Questions on a nanobody against a GIY-YIG domain-containing protein

The target is a GIY-YIG domain-containing protein from Desulfovibrionaceae.

Target sequence: MSITIAGYPAEGPYTSTDDLEDRSGVYTILTRKDATEKWTVLDVGESKGLKSRVETHDRAGCWSRHSRGILGCAPHYTPNKQQAGRKEIEQAIRAKYNPACGER

Starting nanobody, numbered sequentially along the chain: QVQLQESGGGLVQSGGSLRLSCAASRNGSRPLVVGWYRQAPGNQRELVASILSSGSTDYVDSVKGRFTISRDIAENTVYLQMNSLNPEDTAVYYCKGLFLDGGLLVVYWGKGTQVTVSS

Here is the predicted structure of the unmutated complex.
């Protein structure tokens, strides 16, 4: 399954981290009440090891606090980008959605 | 499935102490964060304190210095030590956690425990 987040193609959103690959990318954390509701962007970040980052994330408290019931993760993998390139994508997503978790 | 069970609530006089416990009922689930929330009548639930899997803690300003969150990893239990209680702390206290449960990112709530602080 694929979606578009701020013009970037992403997979999911996945509700299981077993569906994530531990690759370089930008991850978007999303929430919704149930399968009939549209997803709301809650957080965005970047990592060279995306799955590991999501599974040990220091903002999990914020995700828990703002969850509407279901949490999901939409990865945009970036096999040829360094951190600066990933941060550029992260900031574009953050600027578009102004998510409740993390700083601008 | 994880069930969170709170205990330790009750009636206490102003200035007193209580210790709340939140036990997770299912072995094998891994918490990312567990926290305590409270809801006074007519108010929304508010975060009181939380503890990350790393051990890092966070507190709302109104309880800093009076409340301490801690955990026993072996017993899969999170505690809230509440000292110097005042009537404004009266609320139903809820345990809430975000877990990896078979890889799923799942939020679980406890059923709540009443804390009443008399003046």

Structures and outcomes here are all computed by a prediction model, not measured, and real binding may differ.

1. I wonder if you could help me understand the effect of L to G at position 52 on how well the binder recognises the target. The parent here is the starting design, and its L52, in the second binding loop (CDR2), packs against the target's D58.

Prediction: Recognition suffers, and the parent stays as it was. The model does not settle on a placement for G52. Glycine has no side chain to cover the target surface, which probably accounts for the loss.

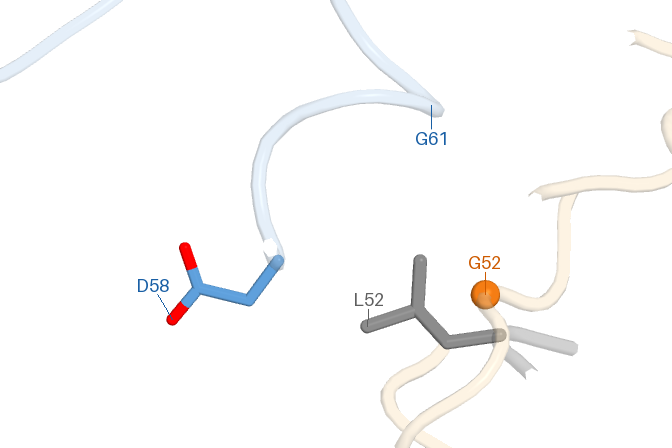
Close-up of L52G, with the old side chain in gray, the new one in orange and the target's D58 and G61 in blue. Here and below, any dashes link polar atoms that lie close in one sampled model; the text follows the consensus of the predictions, so the two can differ.

2. Had the design carried G to I at position 103 together with V to A at position 107, would the binder have held onto the target more firmly? Both residues sit in the third loop, CDR3. In the parent, the backbone of G103 hydrogen-bonds with the target's T17, while V107 makes only light contact with the target's S64, S67 and L71.

Prediction: No, less firmly. Neither new residue is placed with confidence. Isoleucine adds bulk at a position that had none, and alanine shrinks a side chain that was already making little contact. Either could be responsible, and this variant cannot separate them.

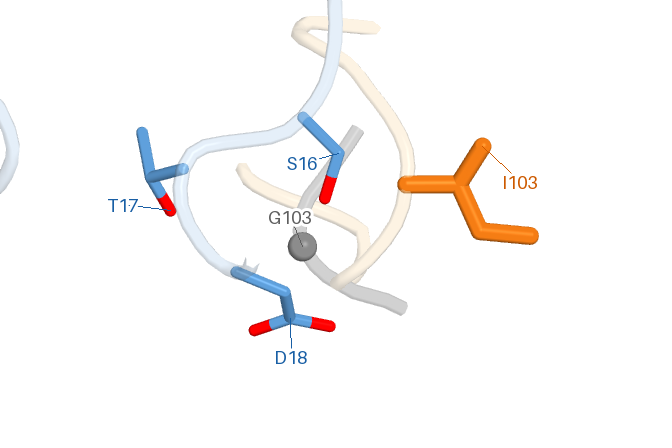
Close-up of G103I, with the target's S16, T17 and D18.

3. Relative to the parent, would V to S at position 33 be expected to raise or lower binding to the target? V33 belongs to the first loop, CDR1, and rests against the target's A60 and G61.

Prediction: Lower it, most likely. The position of S33 is left uncertain. Serine is smaller and more polar than valine, so it is probably a poorer partner for the nonpolar A60.

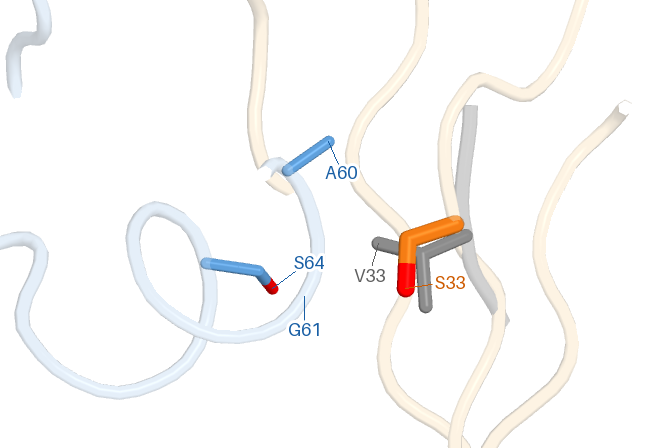
Close-up of V33S, with the target's A60, G61 and S64.

4. I wonder if you could help me understand the effect of G to S at position 103, made together with V to Q at position 106, on how well the binder recognises the target. The backbone of G103 hydrogen-bonds with the target's T17. V106, also in CDR3, has no steady contact with the target.

Prediction: Recognition suffers. The model gives no dependable placement for either S103 or Q106. Even a small side chain at 103 may disturb the fit beside T17, but the glutamine changed at the same time, so the cause stays open.

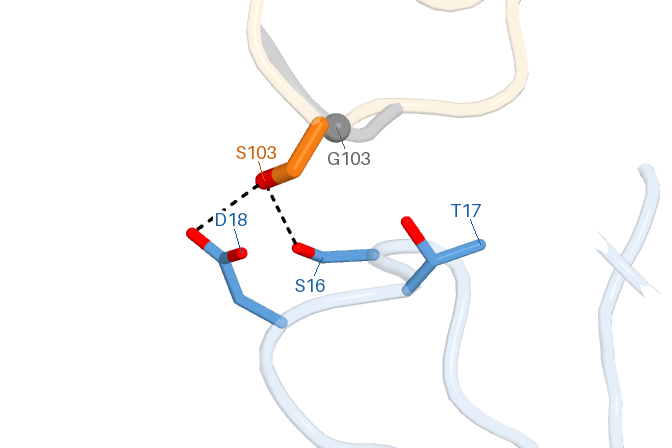
Close-up of G103S, with the target's S16, T17 and D18.

5. Had the design carried G to R at position 102 and V to A at position 106, would the binder have held onto the target more firmly? Both are CDR3 positions. G102 only brushes the target's S16 and D18, and V106 still has no steady contact.

Prediction: Yes, more firmly, and this variant becomes the new parent, carrying R102 and A106. R102 touches S16 and D18 as lightly as the glycine did, and A106 remains without a steady contact. Nearby, the binder's L104 now packs on the target's T15 instead of S16. These small shifts do not really explain the gain, and the two substitutions cannot be credited separately.

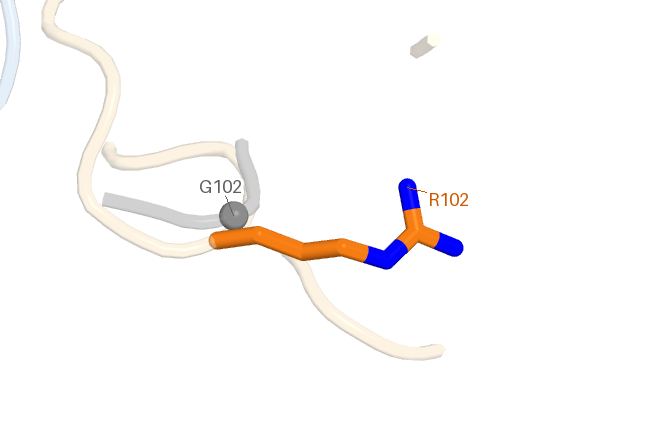
Close-up of G102R, where no target residue is close enough to be drawn.

6. Relative to the parent, would L to E at position 98 be expected to raise or lower binding to the target? L98, in CDR3, packs on the target's A60, W63, S64 and L71.

Prediction: Lower it, most likely, and by a large margin. No reliable position emerges for E98. The likely reason is that a negative charge is poorly suited to a largely nonpolar patch.

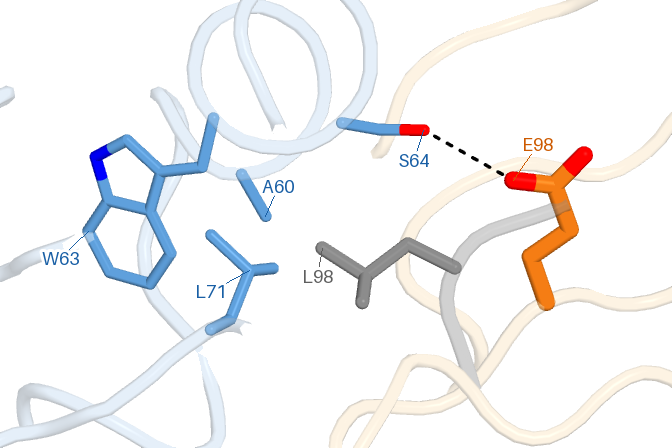
Close-up of L98E, with the target's A60, W63, S64 and L71.

7. I wonder if you could help me understand the effect of L to P at position 100 on how well the binder recognises the target. L100, in CDR3, packs on the target's T17 and E55.

Prediction: Recognition suffers badly. Where P100 would sit is unclear. Proline is smaller than leucine, so it probably covers less of the surface around T17 and E55.

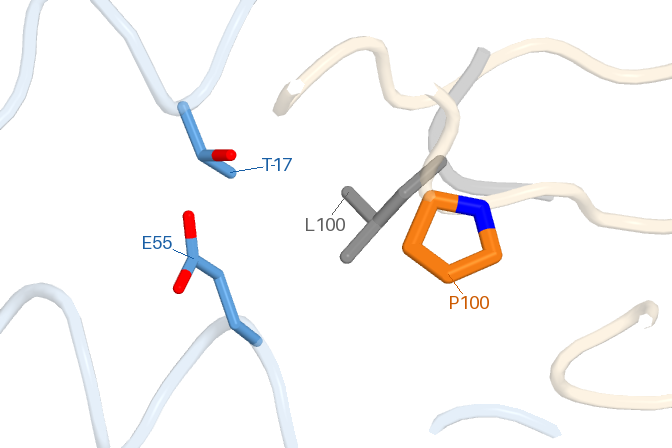
Close-up of L100P, with the target's T17 and E55.

8. Had the design carried L to V at position 105, would the binder have held onto the target more firmly? In the parent, this CDR3 residue pairs backbone to backbone with the target's T15 through a hydrogen bond, and its side chain packs on T17.

Prediction: No, far less firmly. The placement of V105 is not resolved. Valine is just as nonpolar but shorter, so the loss may reflect reduced packing on T17.

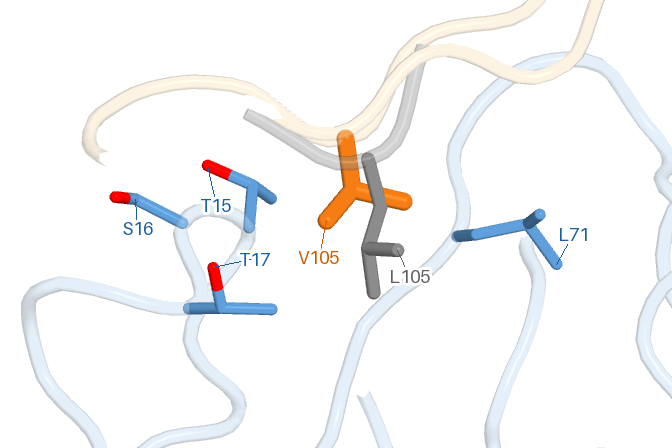
Close-up of L105V, with the target's T15, S16, T17 and L71.

9. Relative to the parent, would V to I at position 107 be expected to raise or lower binding to the target? V107, near the end of CDR3, grazes the target's S67 and L71.

Prediction: Raise it, most likely, and I107 joins R102 and A106 in the new parent. I107 now packs properly on L71, and the backbone of the binder's G103 gains a hydrogen bond to the target's S16. The larger nonpolar side chain probably suits L71 better.

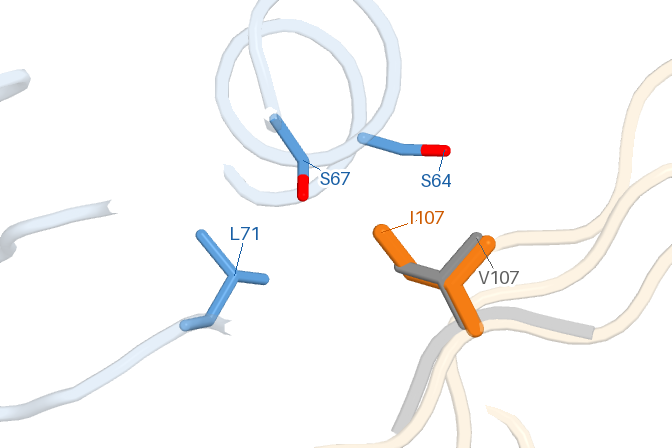
Close-up of V107I, with the target's S64, S67 and L71.

10. I wonder if you could help me understand the effect of D to E at position 58 on how well the binder recognises the target. This is the binder's own D58, in CDR2, and it lies lightly against the target's R65.

Prediction: Recognition looks essentially the same, so the parent keeps D58. E58 is modelled forming a salt bridge with R65, as opposite charges would allow. Why that extra contact brings no overall gain is not clear from the contacts.

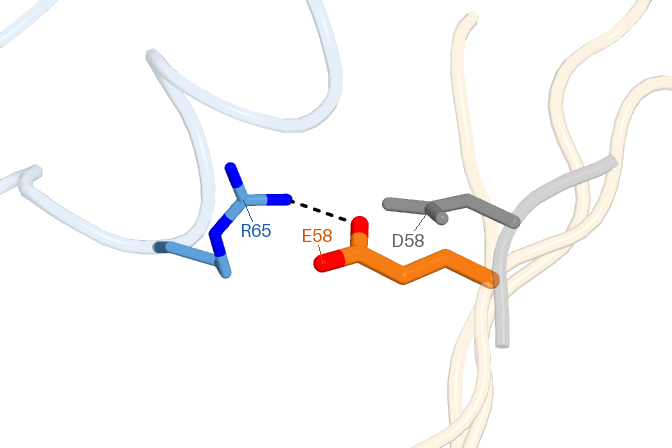
Close-up of D58E, with the target's R65.

11. Had the design carried L to T at position 98, would the binder have held onto the target more firmly? L98 in the parent packs on the target's A60, W63 and L71.

Prediction: No, far less firmly. T98 has no trustworthy position in the model. Threonine is smaller and more polar than leucine, so it probably fills this nonpolar patch poorly.

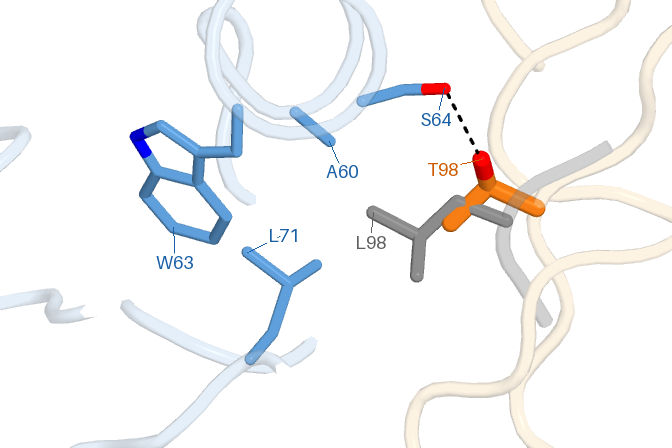
Close-up of L98T, with the target's A60, W63, S64 and L71.

12. Relative to the parent, would L to R at position 32 combined with L to P at position 98 be expected to raise or lower binding to the target? L32, in CDR1, packs on the target's E55, and L98 on A60, W63 and L71.

Prediction: Lower it, most likely, and by a large margin. Neither new residue is confidently located. Proline offers less nonpolar surface than leucine at 98, which may contribute, but the part played by R32 cannot be isolated.

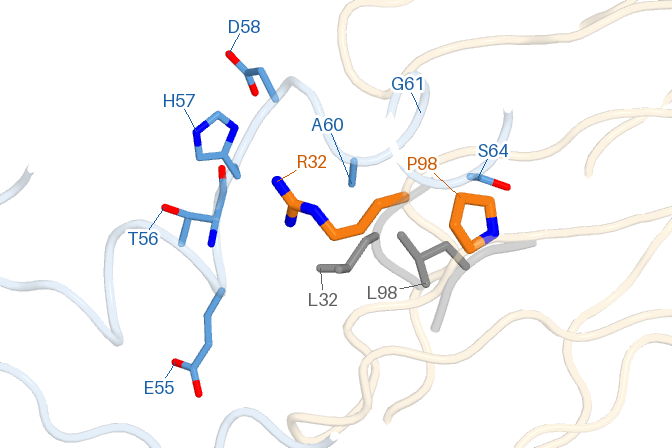
Close-up of L98P and L32R, with the target's E55, T56, H57, D58, A60, G61 and S64.

13. I wonder if you could help me understand the effect of L to A at position 100 on how well the binder recognises the target. L100 still packs on the target's T17 and E55.

Prediction: Recognition suffers badly. The model leaves the location of A100 in doubt. Alanine is nonpolar but much smaller, and P100 was smaller than leucine too, so lost side-chain bulk is a plausible common cause.

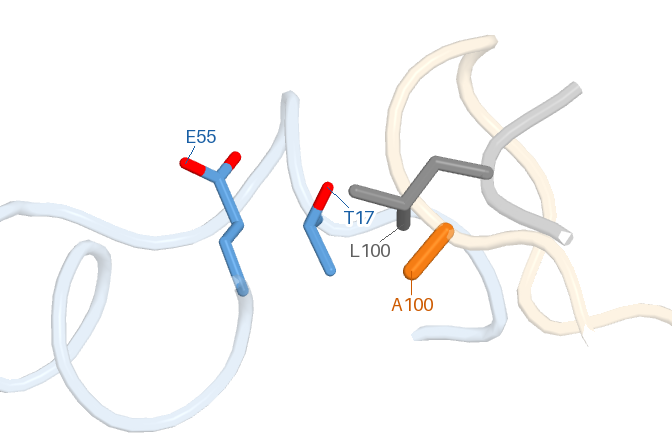
Close-up of L100A, with the target's T17 and E55.

14. Had the design carried L to D at position 104, would the binder have held onto the target more firmly? In the parent, L104 of CDR3 packs on the target's T15.

Prediction: Yes, more firmly, and D104 is carried forward with R102, A106 and I107. The new side chain makes only slight contact with T15 and S16, so the gain does not come with more packing. A polar residue may simply be more at ease than leucine beside these two polar ones.

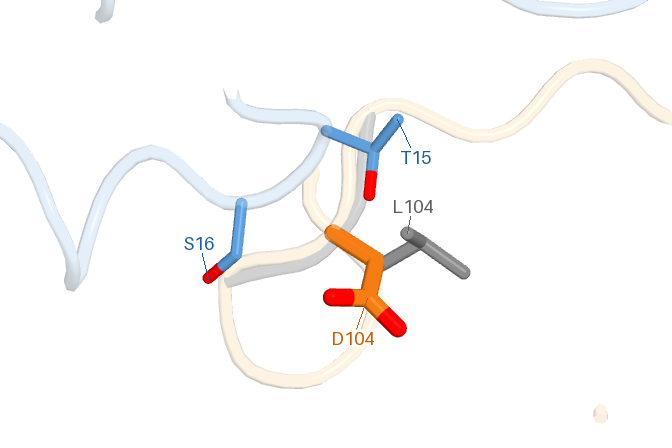
Close-up of L104D, with the target's T15 and S16.

15. Relative to the parent, would L to R at position 98 be expected to raise or lower binding to the target? L98 continues to pack on the target's A60, W63 and L71.

Prediction: Lower it, most likely, and by a large margin. R98 cannot be placed with any assurance. Like the glutamate tried here earlier, arginine brings charge to a nonpolar patch, which probably costs more than its length can repay.

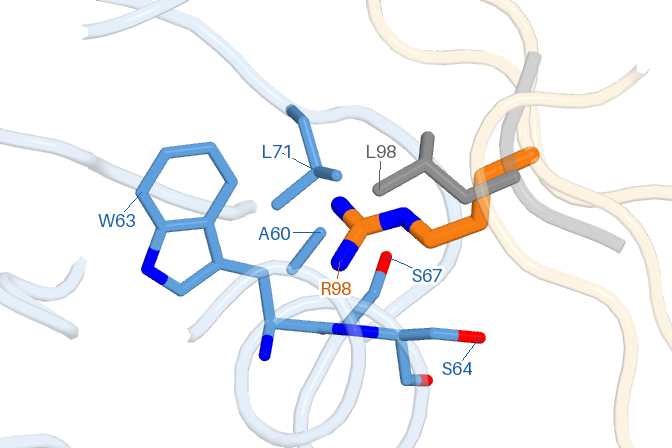
Close-up of L98R, the variant laid onto the earlier design's pose, with the target's A60, W63, S64, S67 and L71.

16. I wonder if you could help me understand the effect of D to S at position 58 on how well the binder recognises the target. The binder's D58 makes light contact with the target's R65.

Prediction: Recognition suffers badly. S58 has no steady contact with the target, and the backbone hydrogen bond from the binder's G103 to S16 disappears as well. Serine lacks the negative charge that both aspartate and glutamate can offer R65, which is a likely part of the reason.

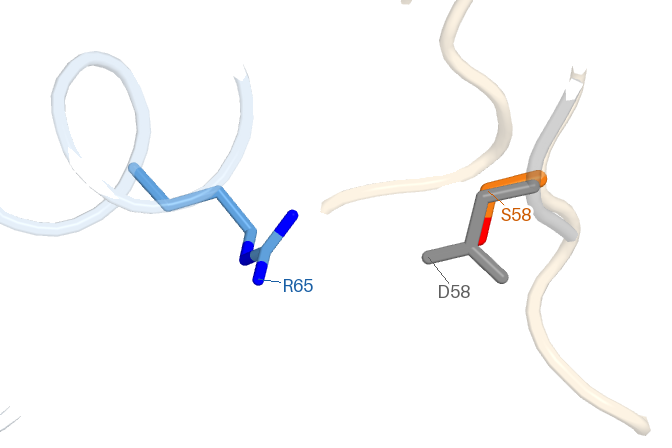
Close-up of D58S, with the target's R65.

17. Had the design carried K to L at position 96 and L to I at position 98, would the binder have held onto the target more firmly? Both lie in CDR3. The side chain of K96 hydrogen-bonds to the backbone of the target's S64, and L98 packs on A60, W63 and L71.

Prediction: No, far less firmly. The model commits to no position for L96 or I98. Leucine cannot make the hydrogen bond that lysine's side chain makes, which may matter, but the change at 98 came with it and the two effects cannot be told apart.

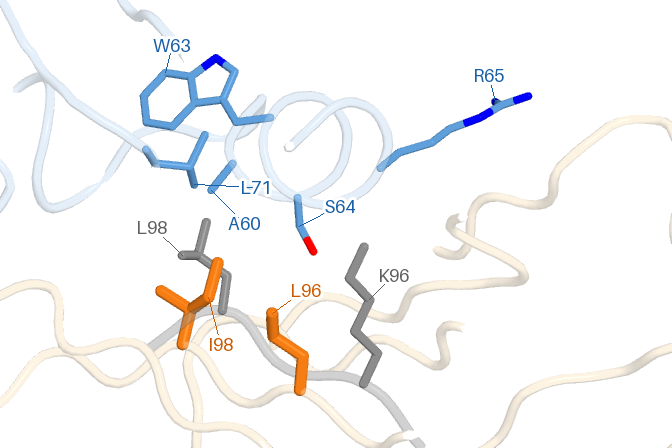
Close-up of L98I and K96L, with the target's A60, W63, S64, R65 and L71.

The best design overall is therefore the parent of the last question: the starting nanobody with R102, D104, A106 and I107. It is predicted to be far better than the start, though its modelled interface earns only moderate confidence.

Final sequence: QVQLQESGGGLVQSGGSLRLSCAASRNGSRPLVVGWYRQAPGNQRELVASILSSGSTDYVDSVKGRFTISRDIAENTVYLQMNSLNPEDTAVYYCKGLFLDRGDLAIYWGKGTQVTVSS

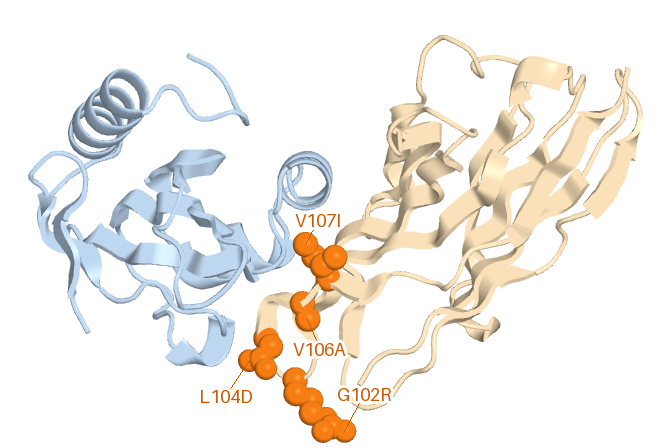
The whole final complex, with the target in pale blue, the binder in pale orange and the side chains that differ from the start as orange spheres.

What does this target want from a binder? The predictions favor a CDR3 rich in well-placed nonpolar side chains. Position 98 faces A60, W63 and L71 and favors leucine: glutamate, threonine and arginine each cost a great deal alone, while proline and isoleucine failed only in company with other changes. Positions 100 and 105 also favor leucine, since smaller nonpolar residues lose heavily there. At 107, isoleucine is favored over valine for its packing on L71.

Around this core, the predictions favor valine over serine at 33 and leucine over glycine at 52. An acidic residue suits 58, near R65, where aspartate and glutamate do about equally well and serine does not. Aspartate is favored over leucine at 104, beside T15 and S16.

Other lessons are less certain. Keeping glycine at 103 and lysine at 96 looks prudent, but each was changed only alongside another residue. The same is true of leucine at 32. Arginine at 102 and alanine at 106 helped as a pair, with no way to divide the credit. Above all, the predictions advise against putting charge into the A60, W63 and L71 patch, or trimming the leucines that pack on T17.